# Side-chain swaps in a minibinder for a TetR family regulator

The target was a TetR family transcriptional regulator from Acetobacterium, possibly a single domain of it.

Target sequence: MAKWEKKEKRIDDIVNAAVEIFLEKGFEGASMAAIAEKAQISKGGLYHHFSSKDEILYYANEKLNEPIYEYVRLASENSDPAAGIRWYIKSYISYWLEHQKELTFFFLSMIKALSSPEIWKSYEEYYHQMINFIEKLFEKGVRSGQFREHNTRASAVTLMSALDGVLSYLVMSDGTSLDAILADFEDRFINTVLIEKN

Starting binder: MKLDFLNADDLKALIERIRKELDYVEDLLDDDDDDDDIAIAHLAYIGMFFFLYYIAKKDSGDDDDDDDEIIDELFDRFLSLVRRI

The two are predicted to dock like this:
Amino acid sequence: MAKWEKKEKRIDDIVNAAVEIFLEKGFEGASMAAIAEKAQISKGGLYHHFSSKDEILYYANEKLNEPIYEYVRLASENSDPAAGIRWYIKSYISYWLEHQKELTFFFLSMIKALSSPEIWKSYEEYYHQMINFIEKLFEKGVRSGQFREHNTRASAVTLMSALDGVLSYLVMSDGTSLDAILADFEDRFINTVLIEKN
Amino acid sequence: MKLDFLNADDLKALIERIRKELDYVEDLLDDDDDDDDIAIAHLAYIGMFFFLYYIAKKDSGDDDDDDDEIIDELFDRFLSLVRRI
Repeated sequence: MAKWEKKEKRIDDIVNAAVEIFLEKGFEGASMAAIAEKAQISKGGLYHHFSSKDEILYYANEKLNEPIYEYVRLASENSDPAAGIRWYIKSYISYWLEHQKELTFFFLSMIKALSSPEIWKSYEEYYHQMINFIEKLFEKGVRSGQFREHNTRASAVTLMSALDGVLSYLVMSDGTSLDAILADFEDRFINTVLIEKN
Repeated sequence: MKLDFLNADDLKALIERIRKELDYVEDLLDDDDDDDDIAIAHLAYIGMFFFLYYIAKKDSGDDDDDDDEIIDELFDRFLSLVRRI
């Protein structure tokens, strides 16, 4: 096993410890020393990888979003664009419902980043990249003749915002059924743009 | 028991971001040649920020009535921009 693989496992252990500390003590109550203790490494060892808890916060959220990047890639490989988008919507919601603590961490981290322009720029880059990927899913439907011409950028931004909004609501309340939500997304984002065959 | 993840400065930053996004949308809508589809997309994005304010307020334990008055004014402004679409 290469040295690089052991380093990546060390970083994953630091990130997992940091997420637990942030959720237990809050961001303000968390310290580099507490994170190092939880990760079972020295404070100097922690500083070798990360210069601040802000940097750890950003990196932890990047790691949590890795499956979402994979979902959009798999959706883009679907030969049926509507089915690809439908699958992405379900996969996105299902993933975060199974990882609700991590989702709460993601939302609170995004709000925290608003007070840090450098870190917020990284969140903007993430959203810009994701919006571009989702727009291409809708564009594929238009090019294939499955979808009528429409503002595919607006569809992408609106879908991404609606997904996060619904998740924040589902985490905060004992809620509407998942099936009802998925049916509404189908109607609003797919059925409105589908070209009927008859 | 609060998580104490956020503080009062974080809530103020969120409020200022909502204001900034509303300013941007208003500028887009005031320019008749601008792309209304971009404005529509940003209005949806701003809607998400209002949900995040709710989450942030519940988490922080901030009970400042001034923040609530500001957010109400911003929400009224948001609705007025939506009606222009």

Every structure and binding outcome described here came from computation rather than experiment.

## Candidate 1: D10E

The starting binder could not be placed reliably on the target, so D10, in its first helix, had no known partners. Following D10E, which lengthened the acidic side chain, the complex showed impaired predicted binding. The placement remained uncertain, leaving no contacts to explain the decline.

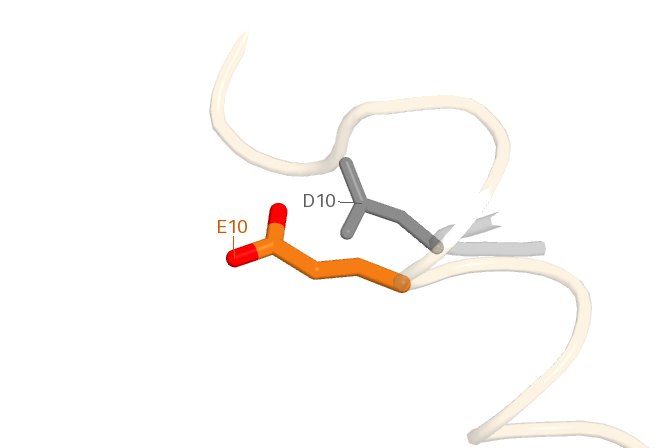
D10E with the old binder overlaid on the new pose, the old side chain gray and the new orange; target residues, blue in these close-ups, are too distant to appear. These views use one predicted model apiece and draw its polar contacts as dashes; the text counts only contacts that most of the models share.

## Candidate 2: F5L, N7R and A41W

F5 and N7 lay in the binder's N-terminal loop and A41 in its second helix, all without established contacts. Given F5L, N7R and A41W, the variant was expected to fall short of the starting design. It too lacked a dependable pose, and no single swap could be blamed.

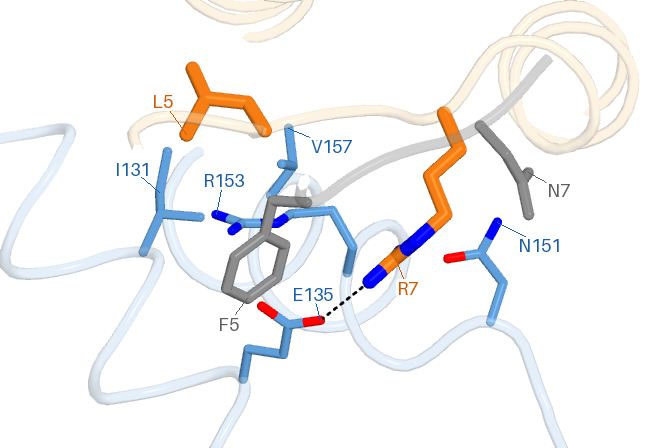
F5L and N7R near target I131, E135, N151, R153 and V157, with the old binder overlaid on the new pose.

## Candidate 3: D10Q

D10Q replaced the starting binder's aspartate, whose partners were unknown, with a longer, neutral amide. With this swap, predicted recognition of the target deteriorated. No trustworthy interface emerged to show why.

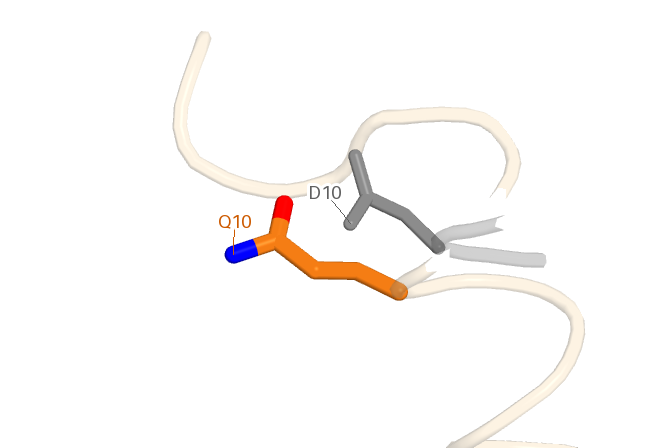
D10Q with the old binder overlaid on the new pose and no target residue within range.

## Candidate 4: L6M, D37N and Y54F

L6M made a binder loop residue more flexible, while D37N and Y54F removed a charge and a hydroxyl from the second helix. None of the old residues had assignable contacts. Against the target, this form was predicted to perform worse than the starting design. Its position stayed unresolved, as did the cause.

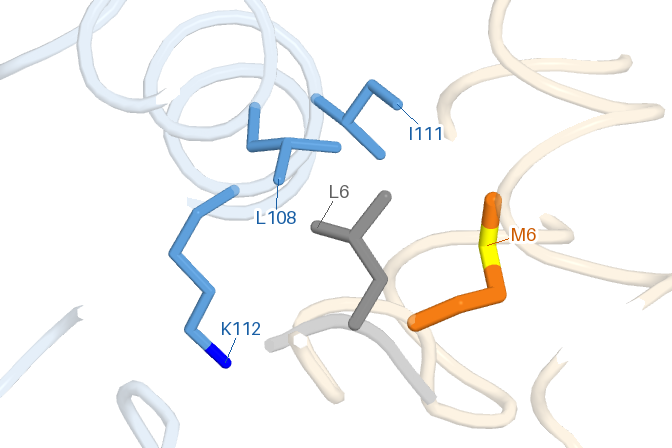
L6M beside target L108, I111 and K112.

## Candidate 5: I55T

I55T put a smaller, more polar residue in the binder's second helix, where the isoleucine's partners were undetermined. Following the swap, the complex showed weaker modelled binding. Lost hydrophobic surface may have mattered, but there was no credible pose to confirm it.

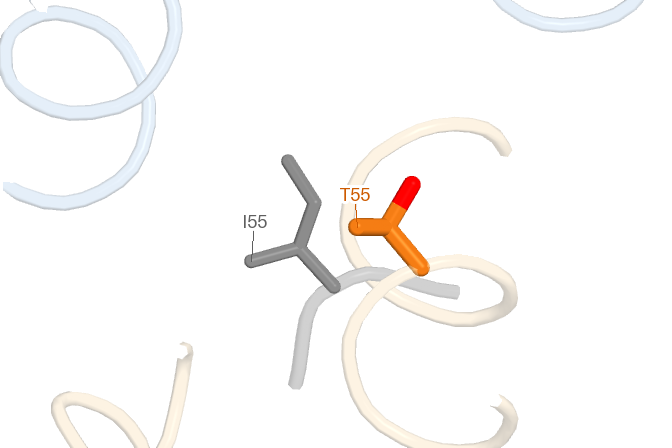
I55T with the old binder overlaid on the new pose and no target residue nearby.

## Candidate 6: D10E, D37L and M48H

D10E was joined by D37L and M48H in the binder's second helix, again at positions without known contacts. Given these swaps, the variant was expected to bind less well than the starting design, which remained the best design so far. The model was too uncertain to offer a reason.

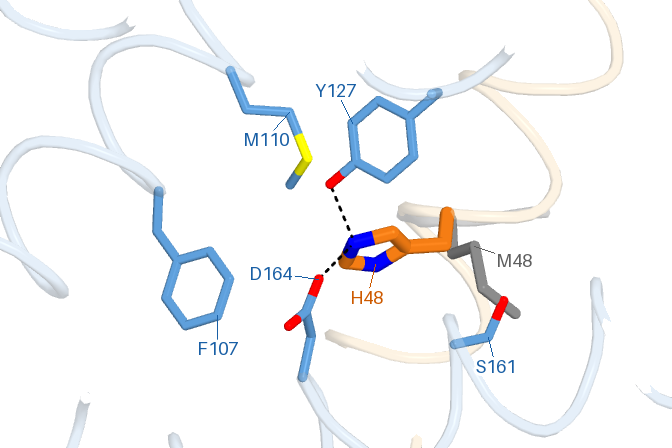
M48H near target F107, M110, Y127, S161 and D164, with the old binder overlaid on the new pose.

## Candidate 7: M48F, F49Y and F51G

These swaps clustered in the binder's second helix, where M48, F49 and F51 had no defined partners. Once they were made, predicted recognition improved greatly, and all three were carried forward.

The binder now had a well-defined pose. Its F48 rested against target F107, M110, D164, G165 and S168, while Y49 grazed target W120 and G51 grazed target S168. Plausibly, the ring at 48 suited a partly hydrophobic surface, and removing the ring at 51 let the helix approach closely. The individual contributions were not separated.

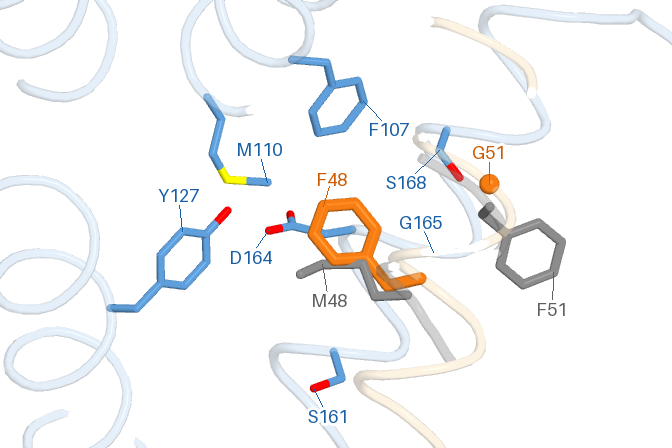
M48F and F51G among target F107, M110, Y127, S161, D164, G165 and S168.

## Candidate 8: K2N

K2, in the binder's N-terminal loop, had no persistent contact with the target. The K2N form was predicted to perform about on a par with the best design so far and was not kept. Binder F5 gained packing against target L23, but N2 found no lasting partner, suggesting that this side chain mattered little.

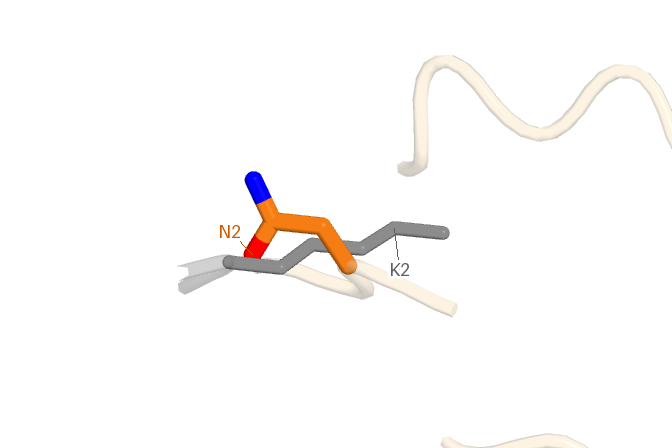
K2N, with no target residue close enough to show.

## Candidate 9: D4P

D4, in the same loop, only brushed target K25, G26 and F27. Following D4P, the complex showed improved predicted binding, and the swap was retained. P4 brushed the same residues, but neighboring binder L3 gained a backbone-to-backbone hydrogen bond with target E24. Proline restricts backbone rotation and may have held the loop in a shape suited to that pairing.

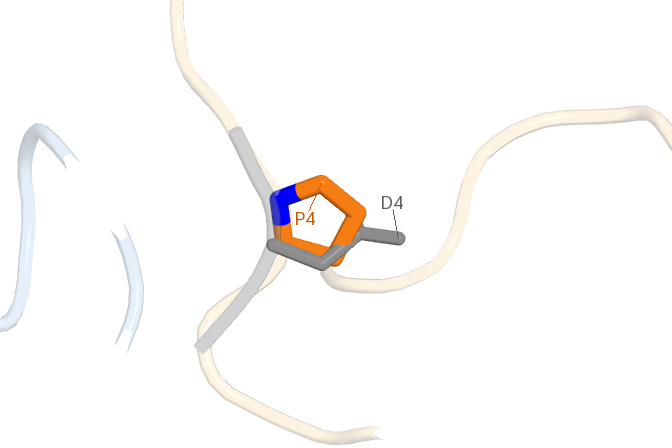
D4P, with no target residue close enough to show.

## Candidate 10: Y45V

Y45, in the binder's second helix, made only glancing contact with target S161. Given Y45V, the variant was expected to surpass the best design so far, and it took that place. V45 lightly touched target V157 and S161. Such sparse contacts did not explain the gain, although a compact hydrophobic residue may have fitted more easily than the large ring.

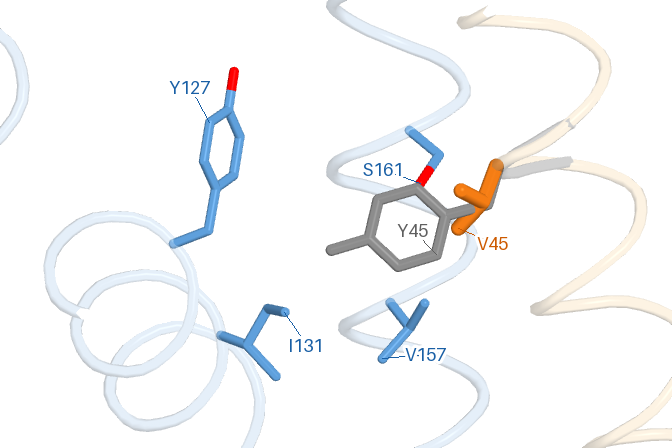
Y45V near target Y127, I131, V157 and S161.

## Candidate 11: D10E

D10E was now applied to a binder in which D10 packed against target K112, formed a salt bridge with it and hydrogen-bonded to target S115. With the swap, predicted recognition deteriorated sharply, and it was discarded.

E10 held no stable contact. Binder A13 also lost its packing on target S115, and binder F48 its packing on target G165. Because the charge was unchanged, the likely cause was geometry: an extra methylene could have carried the carboxylate out of register with its partners.

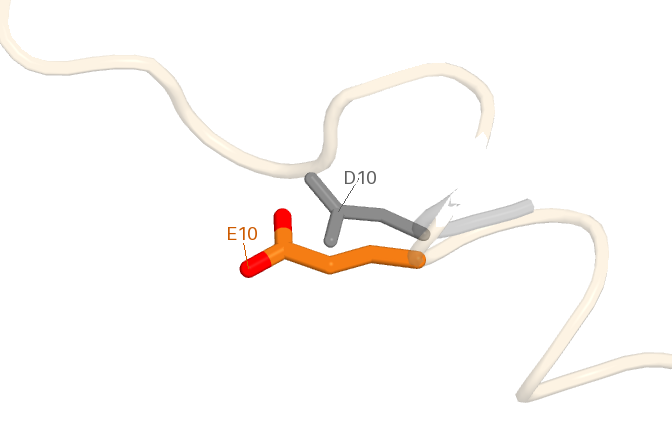
D10E with the old binder overlaid on the new pose and no target residue within range.

## Candidate 12: M1H, P4W and V45Q

Binder M1 had skimmed target E24, P4 had skimmed target K25 and G26, and V45 had lightly met target V157 and S161. The form carrying M1H, P4W and V45Q was predicted to perform worse than the best design so far and was set aside.

H1 had no regular partner, but W4 packed on target G26, and Q45 packed on target V157 and hydrogen-bonded to target Y127. Binder L14 and I55 also gained contact with target I111 and M172, respectively. However, binder L3 lost its backbone bond to target E24 and its packing on K25, and binder F5 lost its backbone bond to target F27. Loosening of the loop, perhaps through loss of the proline, apparently outweighed the additions, though the swaps were not tested singly.

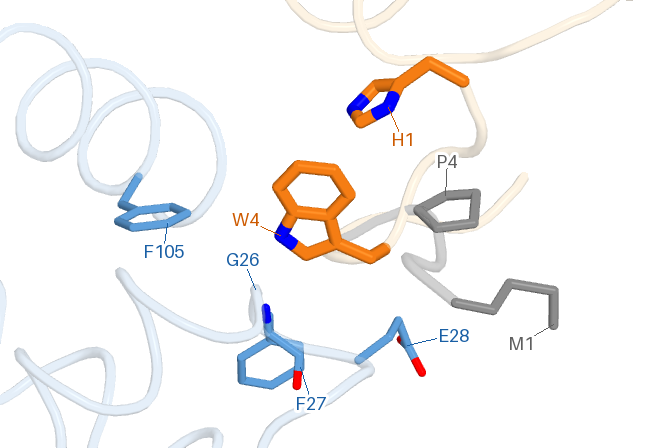
P4W and M1H near target G26, F27, E28 and F105.

## Candidate 13: I46T, F48M and L52F

In the binder's second helix, I46 had no consistent partner, F48 lay against target F107, M110, D164 and G165, and L52 lay against target F107 and I111. Following I46T, F48M and L52F, predicted binding was roughly unchanged, and the swaps were not adopted.

T46 stayed clear of the target. M48 packed on target S161, D164 and G165, F52 covered target F107, M110 and I111, and binder I55 reached target V171. The ring at 52 may have made up for the one removed at 48. Since methionine was tolerated here, F48 did not appear indispensable.

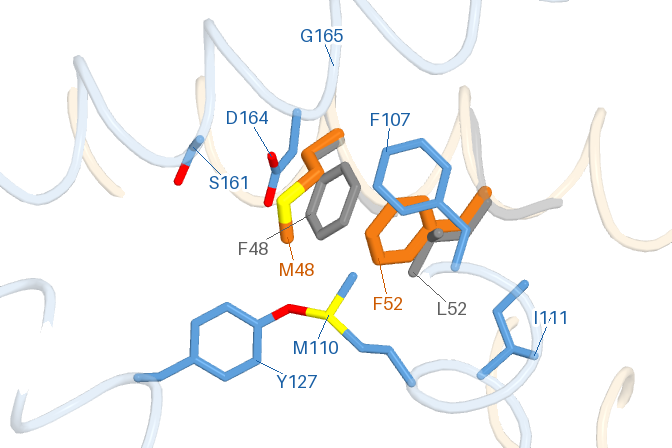
F48M and L52F among target F107, M110, I111, Y127, S161, D164 and G165.

## Candidate 14: F5L, G51R and I55N

Binder F5 nestled among target F22, L23, F105, L108 and S109, its backbone bonded to that of target F27. G51 made a backbone hydrogen bond to target Y169, and I55 packed against target F107, L108 and S168. Given F5L, G51R and I55N, the variant was expected to fall far short of the best design so far, and it was dropped.

No reliable pose survived. Leucine may have underfilled the aromatic site, arginine may have crowded a close helical approach, and asparagine brought a polar group to a largely hydrophobic patch. Any or all could have been responsible.

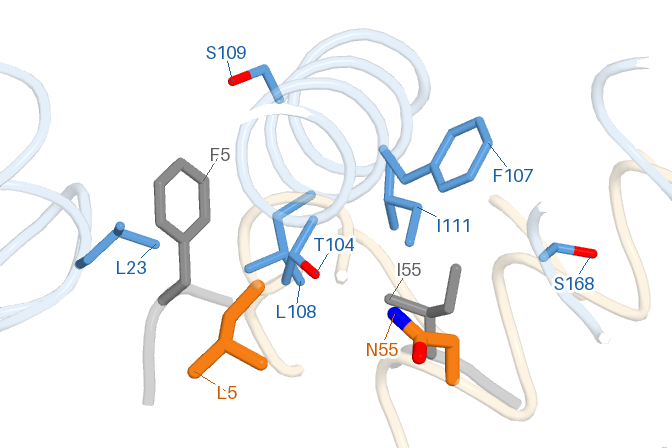
F5L and I55N near target L23, T104, F107, L108, S109, I111 and S168, with the variant overlaid on the earlier design's pose.

## Candidate 15: L3K

Binder L3 packed against target K25 and shared a backbone hydrogen bond with target E24. With L3K, predicted recognition continued essentially unaltered, and leucine was kept. K3 preserved both interactions, probably because the bond needed only the main chain and lysine's aliphatic stem could supply the packing.

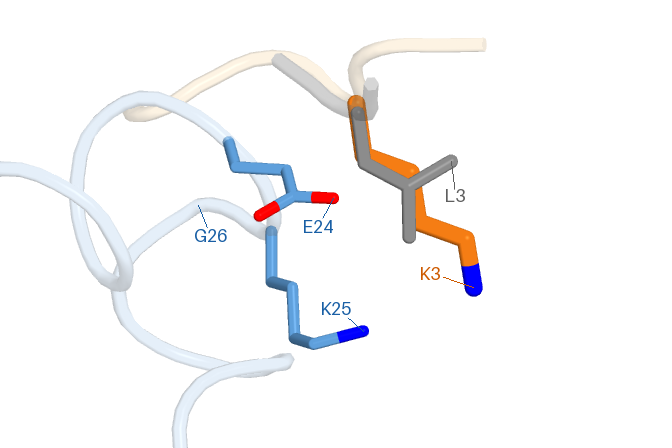
L3K beside target E24, K25 and G26.

## What the predictions favored

The best design overall was candidate 10, which carried D4P, Y45V, M48F, F49Y and F51G. It had a confidently modelled interface and far better predicted binding than the start.

Final binder: MKLPFLNADDLKALIERIRKELDYVEDLLDDDDDDDDIAIAHLAVIGFYFGLYYIAKKDSGDDDDDDDEIIDELFDRFLSLVRRI

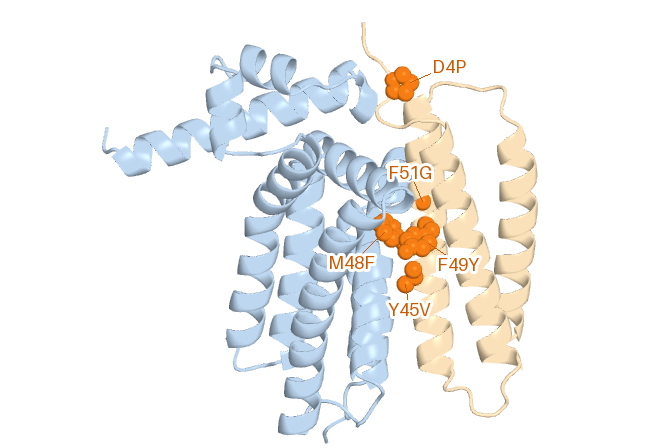
The final complex, with the target pale blue, the binder pale orange and the side chains changed from the start as orange spheres.

In the binder's N-terminal loop, the predictions favored proline at 4 and intact backbone bonds from positions 3 and 5 to target E24 and F27. Aromatic F5 occupied the hydrophobic site around target F22, L23, F105 and L108, with binder L6 covering target L108, I111 and K112. Positions 2 and 3 tolerated the swaps tried. In the first helix, target K112 and S115 were best served by the short aspartate at 10.

Along the second helix, the models favored hydrophobic residues at 48, 52 and 55 against the target surface around F107, with compact valine at 45 and glycine at 51. They argued against lengthening D10 or trading the loop's backbone bonds for extra side-chain contacts. Less certainly, since these swaps came in groups or without a clear pose, they also disfavored a smaller residue at 5, bulk at 51 and polarity at 55.